# Mutations in an antibody Fv directed at a YdhG-like protein

The target is a YdhG-like domain-containing protein from Micromonosporaceae. The site addressed is a largely helical surface with adjoining loops.

Target sequence: MADLHAHRPADVDRFLAELNHPFKAEVVALRAIITGVDVRITEQIKWKAPSFSRGAYIATFNLRDRKRVHLVFHNPHLATIDSPLLEGAWPDRRMAYFADLTDVEAKRAELERVVAEIIRRSEAA

Starting antibody Fv: VH: EVQLVQSGAEVKKPGESLKISCKGSGYSFTSYWTGWVRQMPGKGLEWMGIIIMDFDYTRYSPSFQGQVTISADKSITTAYLQWSSLKASDTAMYYCARGLGKASLYFAYWGQGTLVTVSS VL: DIVMTQTPLSSPVTLGQPASISCRSSQSLSPLSGSNLLSWLQQRPGQPPRLLIYKASNRASGVPDRFSGSGAGTDFTLKISRVEAEDVGVYYCMQLRKSPITFGGGTKVEIK

Folding the sequences together gives this model.
């Protein structure tokens, strides 16, 4: 029986070691940023990509997109979070895009804020 | 203490190969990105590229893509910069550097430099 | 590529007096409010570069408080409140806003 929000960092390490993607460095950087927000964040491979949770999903990469770094935020509280990082209007999902490593750095603080806000709202509910 | 110790100065002729090294100590070598920077005589700084050692992944500045090879040997905590065929225009000081934090391009720790001289 | 222009090229300064170094970028280094993707490096004679300031105004560990950075957008300044003999060297700004990473041409600080 699979744990829905398991913490399997070794699987993520192995997946990234084998990853052939034009934005591999950016994926590695974003993993480090996201998991660094809160030590309680769990990570695993879901939908053939690194996926991050804290009791509920936070974000998962869309690695089928090979033209940009494509991070899918998916969480019940997303509609209540306002950020220039987040694109789309779905009830429980938003897209974030990064052009390259320098764009990841440019958006680091806002990404950290969004991840922290998702966790804060989830815990308050 | 974080240290980056580079290999010694090199005097080479055009067409020769060369591999210079940068040994990191005092930190988890694979947890941080290592970059290379060129400084031509009397000139400023140029970013060459980085290596992400956990994944054997290298990102080059466009002007250095295909001109050099960046690599590492994790077992001896050493990064490398190498040329298959040196040119006189490769004469420069070469620095390795480590980021301030994980996945950081703010280079905070620098090696002492390796002077490479290429002349007939 | 983002062009980084430093002025002055040379800054001779009397010991104990202030120095001010300007860095201008061809594009904004502040894509988000409060995000300034600019660093300052010091290179003393015969030494490797040393990180002084990151994110425009944050002093790196071990950097004396006589060094301060300021600015946003396309205009940035490094100030040394009282120049000491050990501050002789070349100072570079470096942008992290867009690939490739680029540096200013450098400003030489020297004692007159």
């Amino acid at each position: 029986m699979a744990d829905l929000h398991a913490h399997r960092p070794a699987d993520v390490d192995r997946f990234l070691a084998e990853l052939n993607h034009p934005f591999k460095a950016e994926v590695v950087a974003l993993r480090a940023i996201i998991t660094g927000v809160d030590v309680r964040i769990t990570e695993q491979i879901k939908w053939k990509a690194p996926s991050f949770s804290r009791g509920a999903y936070i974000a998962t990469f869309n690695l089928r997109d090979r033209k940009r770094v494509h991070l899918v935020f998916h969480n019940p509280h997303l509609a209540t979070i306002d950020s220039p990082l987040l694109e789309g209007a779905w009830p429980d999902r938003r897209m974030a895009y990064f052009a390259d490593l320098t764009d990841v750095e440019a958006k680091r603080a806002e990404l950290e804020r969004v991840v922290a806000e998702i966790i804060r709202r989830s815990e308050a509910a | 203490e974080v240290q980056l110790v580079q290999s010694g100065a090199e005097v080479k002729k055009p067409g020769e190969s060369l591999k210079i090294s940068c040994k990191g100590s005092g930190y988890s070598f694979t947890s941080y990105w290592t970059g290379w920077v060129r400084q031509m005589p009397g000139k400023g700084l140029e970013w060459m590229g980085i290596i992400i050692m956990d994944f054997d992944y290298t990102r080059y500045s466009p002007s250095f893509q295909g001109q050099v090879t960046i690599s590492a040997d994790k077992s001896i905590t050493t990064a490398y910069l190498q040329w298959s065929s040196l040119k006189a225009s490769d004469t420069a000081m070469y620095y390795c550097a480590r980021g301030l934090g994980k996945a950081s391009l703010y280079f905070a720790y620098w090696g002492q430099g390796t002077l490479v001289t290429v002349s007939s | 590529d983002i062009v980084m222009t430093q002025t002055p090229l040379s800054s001779p300064v009397t010991l104990g007096q202030p120095a001010s170094i300007s860095c201008r970028s061809s594009q904004s280094l502040s894509p988000l409010s409060g995000s300034n993707l600019l660093s300052w490096l010091q290179q003393r004679p015969g030494q490797p570069p040393r990180l002084l300031i990151y994110k425009a105004s944050n002093r790196a560990s071990g950097v004396p408080d006589r060094f301060s950075g300021s600015g946003a957008g396309t205009d940035f300044t490094l100030k040394i409140s009282r120049v000491e003999a050990e501050d002789v060297g070349v100072y570079y700004c470096m942008q992290l806003r867009k690939s490739p990473i680029t540096f200013g041409g450098g400003t030489k600080v020297e004692i007159k």

Antibody residues are prefixed VH or VL and numbered sequentially along each chain, rather than by an antibody scheme; unprefixed residues belong to the target. All structures and binding outcomes come from computation, not measurement. Each candidate is made from, and compared with, the best design so far, called the working design.

1. VH D54K reverses the charge of a CDR-H2 aspartate that has no consistent contact with the target. Predicted affinity increases greatly over the start, and the candidate becomes the working design. The lysine forms a salt bridge with D13, while VH I52 gains contact with V28 and VH F55 with D13. Pairing with the acidic D13 probably outweighs the cost of lying near the positive R31.

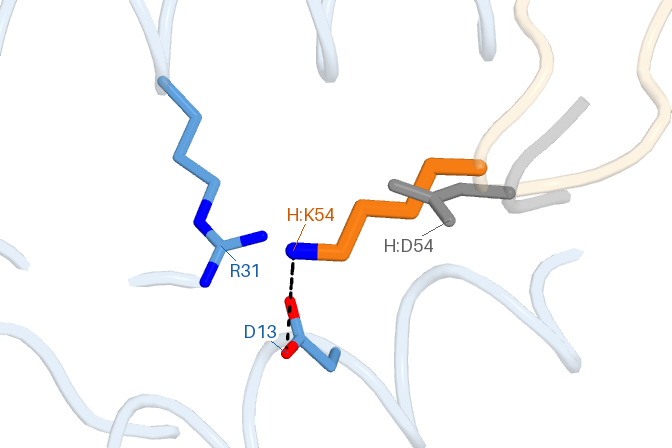
VH D54K is shown with target D13 and R31, with the old side chain gray, the new one orange and target residues blue. Each close-up shows one of several predicted models, with close polar atoms joined by dashes; the text counts only contacts that most of the models share.

2. VL L32I alters a CDR-L1 leucine that rests against P84 and K107. The variant's computed affinity comes out about even with the working design, so leucine stays. Isoleucine retains K107 but not P84, suggesting that the P84 contact contributes little in this setting.

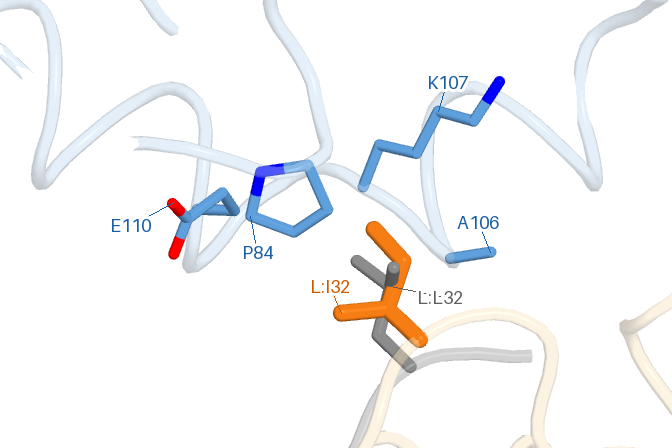
VL L32I is shown with target P84, A106, K107 and E110.

3. VH I52F places an aromatic ring in CDR-H2, where isoleucine lies against A25 and V28. The modelled complex is less stable, and the mutation is set aside. Phenylalanine keeps V28 but loses A25, and VH W33 parts from A29, although VH L105 gains contact with T102 and a backbone hydrogen bond to E105. The ring may fit poorly among these small hydrophobic residues and disturb neighboring packing.

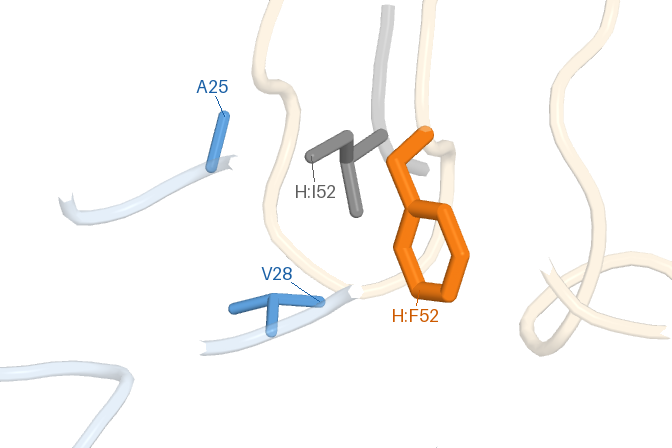
VH I52F is shown with target A25 and V28.

4. VL L37Y replaces a CDR-L1 leucine in contact with E105 and A106. The antibody is predicted to bind far less tightly, and leucine is retained. Tyrosine keeps both contacts and adds a hydrogen bond to the backbone of A106, while VL R97 gains a salt bridge with D103. These contacts do not explain the loss, though the larger side chain may be hard to accommodate against the helix.

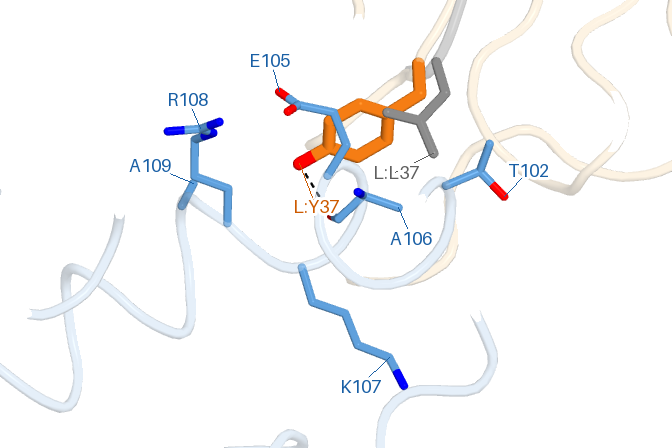
VL L37Y is shown with target T102 and E105 through A109.

5. VH F55K substitutes lysine for the CDR-H2 phenylalanine that covers D13, L16, A17 and V28. The computed effect on binding is strongly unfavorable, and the working design stands. No reliable bound arrangement emerges, so new contacts cannot be assigned. A flexible, charged chain is probably a poor replacement for a ring on this mostly nonpolar patch.

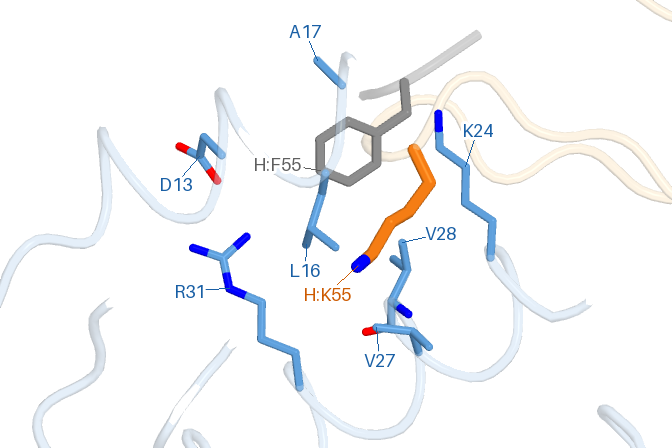
VH F55K, laid onto the earlier design's pose, is shown with target D13, L16, A17, K24, V27, V28 and R31.

6. VH F55R exchanges the same ring, over D13, L16, A17 and V28, for arginine. In predicted binding this candidate falls far short of the working design and is dropped. Its placement on the target is likewise uncertain. Both results suggest that the patch needs hydrophobic cover and tolerates a positive charge poorly, despite the nearby D13.

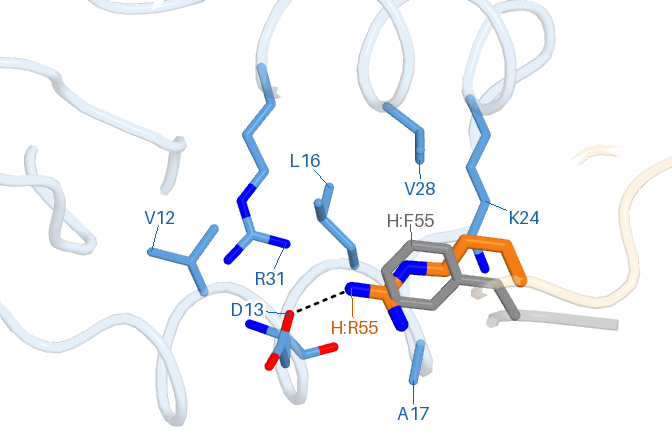
VH F55R is shown with target V12, D13, L16, A17, K24, V28 and R31.

7. VL R97L removes the charge of a CDR-L3 arginine whose backbone hydrogen-bonds to T102. Predicted affinity decreases relative to the working design, so arginine remains. Leucine preserves that bond, which therefore cannot account for the decline. Arginine pairs with D103 in the starting design and some variants, so the loss of an attraction to that aspartate is a plausible cause.

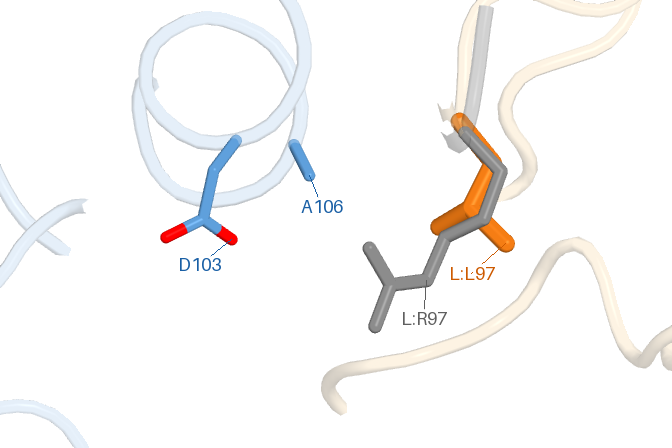
VL R97L is shown with target D103 and A106.

8. VH A103G removes the methyl group of a CDR-H3 alanine that touches A29 and hydrogen-bonds through its backbone to R108. The variant's computed affinity comes out far behind, and alanine is kept. Glycine loses both interactions and only grazes E105 and R108; a salt bridge gained between VL R97 and D103 does not compensate. The methyl group probably both fills a small space and steadies the loop for hydrogen bonding.

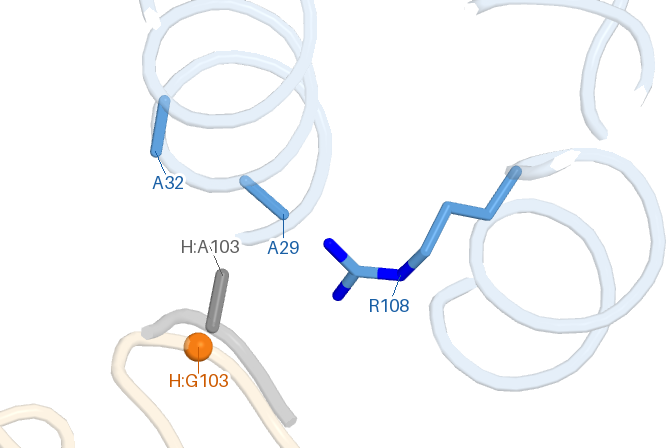
VH A103G is shown with target A29, A32 and R108.

9. VH R59L replaces a CDR-H2 arginine that forms a salt bridge with E26 and a hydrogen bond to the backbone of P22. The complex is predicted to be less stable, and the mutation is not adopted. Leucine instead meets L101, and VL R97 again pairs with D103. The nonpolar contact seems insufficient to replace the polar bonds that leucine cannot make.

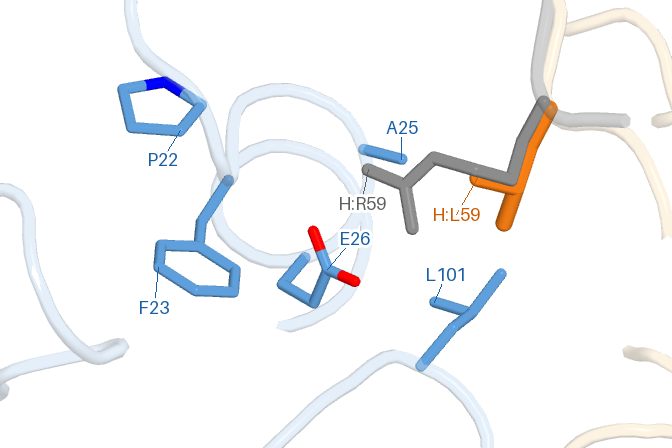
VH R59L is shown with target P22, F23, A25, E26 and L101.

10. VH I52L moves the branch point of the side chain lying against A25 and V28 without changing its size. The antibody is expected to bind much less tightly, so isoleucine stays. Like phenylalanine, leucine keeps only V28, and VH W33 loses A29, this time meeting A25 instead. Because an isomer does this as well as a larger ring, the position probably depends on the β-branched shape of isoleucine more than on hydrophobicity alone.

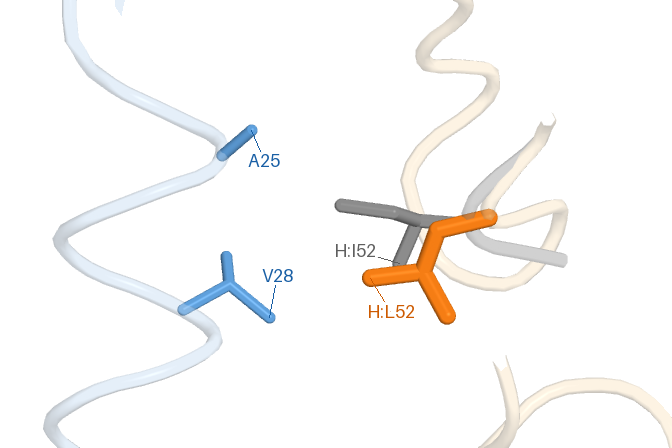
VH I52L is shown with target A25 and V28.

11. VL P31G exchanges a rigid CDR-L1 proline, which only brushes A106, for flexible glycine. The predicted effect on binding is strongly favorable, and the mutation joins VH D54K in the working design. Glycine itself still scarcely meets A106. However, the adjacent VL L32 gains contact with L85 and a backbone-to-backbone hydrogen bond with A106, and VL R97 settles against A106. Removing the proline's constraint probably lets the loop fit the helix more closely.

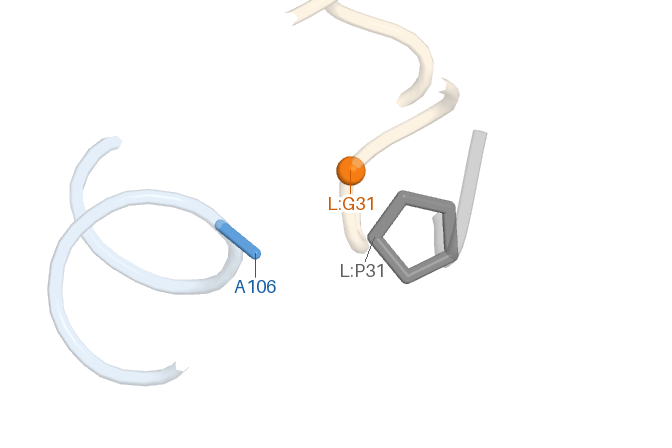
VL P31G is shown with target A106.

12. VL K98A shortens a CDR-L3 lysine that has only marginal contact with T102. The candidate roughly matches the working design in computed binding and is not carried forward. Alanine is similarly peripheral, suggesting that neither the length nor the charge of this side chain matters much to the interface.

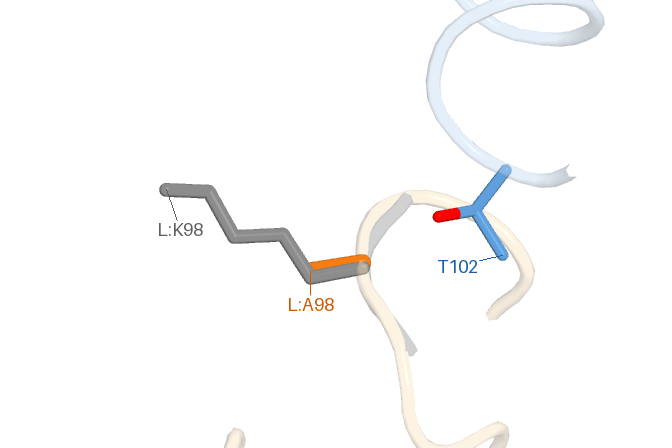
VL K98A is shown with target T102.

13. VH Y106I replaces a CDR-H3 tyrosine that lightly touches E105. Predicted affinity is essentially maintained, and the working design keeps tyrosine. Isoleucine makes the same glancing contact, so the ring and its hydroxyl appear to add little.

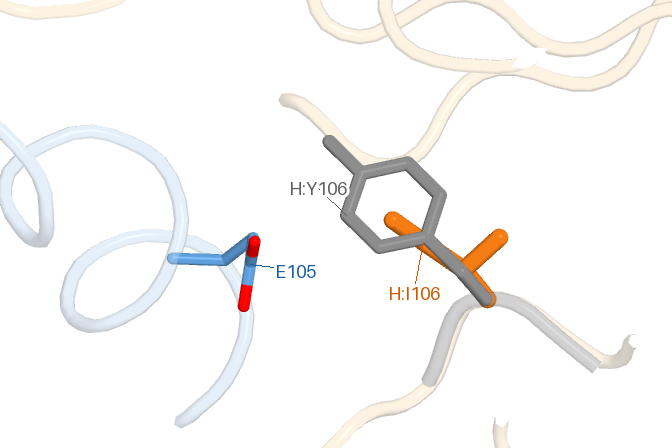
VH Y106I is shown with target E105.

14. VH Y57I replaces a CDR-H2 tyrosine lying against K24 and A25. The variant's modelled affinity comes out ahead, and the mutation enters the working design. Isoleucine keeps both contacts, while VH I52 loses V28. The contacts do not explain the gain, although a compact aliphatic side chain may sit more easily at the start of this helix.

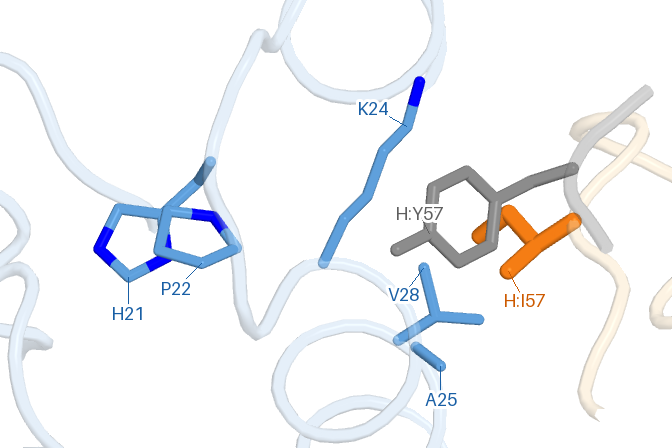
VH Y57I is shown with target H21, P22, K24, A25 and V28.

The best design overall combines VH D54K/Y57I with VL P31G. It is predicted to bind far better than the start, and its interface is modelled with confidence.

Final sequence: VH: EVQLVQSGAEVKKPGESLKISCKGSGYSFTSYWTGWVRQMPGKGLEWMGIIIMKFDITRYSPSFQGQVTISADKSITTAYLQWSSLKASDTAMYYCARGLGKASLYFAYWGQGTLVTVSS VL: DIVMTQTPLSSPVTLGQPASISCRSSQSLSGLSGSNLLSWLQQRPGQPPRLLIYKASNRASGVPDRFSGSGAGTDFTLKISRVEAEDVGVYYCMQLRKSPITFGGGTKVEIK

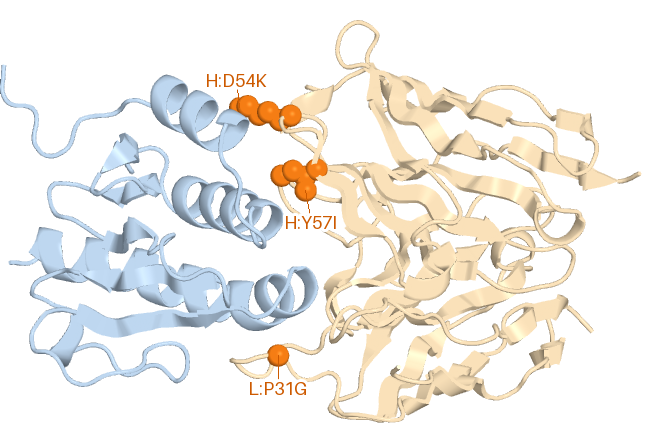
The final complex is shown with the target pale blue, the antibody pale orange, and the mutations VH D54K/Y57I and VL P31G as orange spheres.

On the VH side, the predictions favor closely fitted nonpolar side chains bordered by complementary charges. VH F55 supplies a ring over L16, A17 and V28, and VH W33 lies against A29 and L101. The β-branched VH I52 and VH I57 meet A25, while the small VH A103 touches A29 and presents its backbone to R108. Positive charge is favored where it has an acidic partner, as VH K54 has in D13 and VH R59 in E26.

On the VL side, the predictions favor a flexible VL G31, which seems to let VL L32 bond to the backbone of A106 and reach L85. They also favor leucine at VL 37, against E105 and A106, and arginine at VL 97, near D103. VL 32, VL 98 and VH 106 each tolerate the one replacement examined.

The changes to avoid, by the same predictions, are a positive charge at VH 55, leucine or phenylalanine at VH 52, tyrosine at VL 37, glycine at VH 103, and leucine in place of VH R59 or VL R97. Flexibility and positive charge are each favored at one position and disfavored at another, so each must be matched to the part of the target it faces.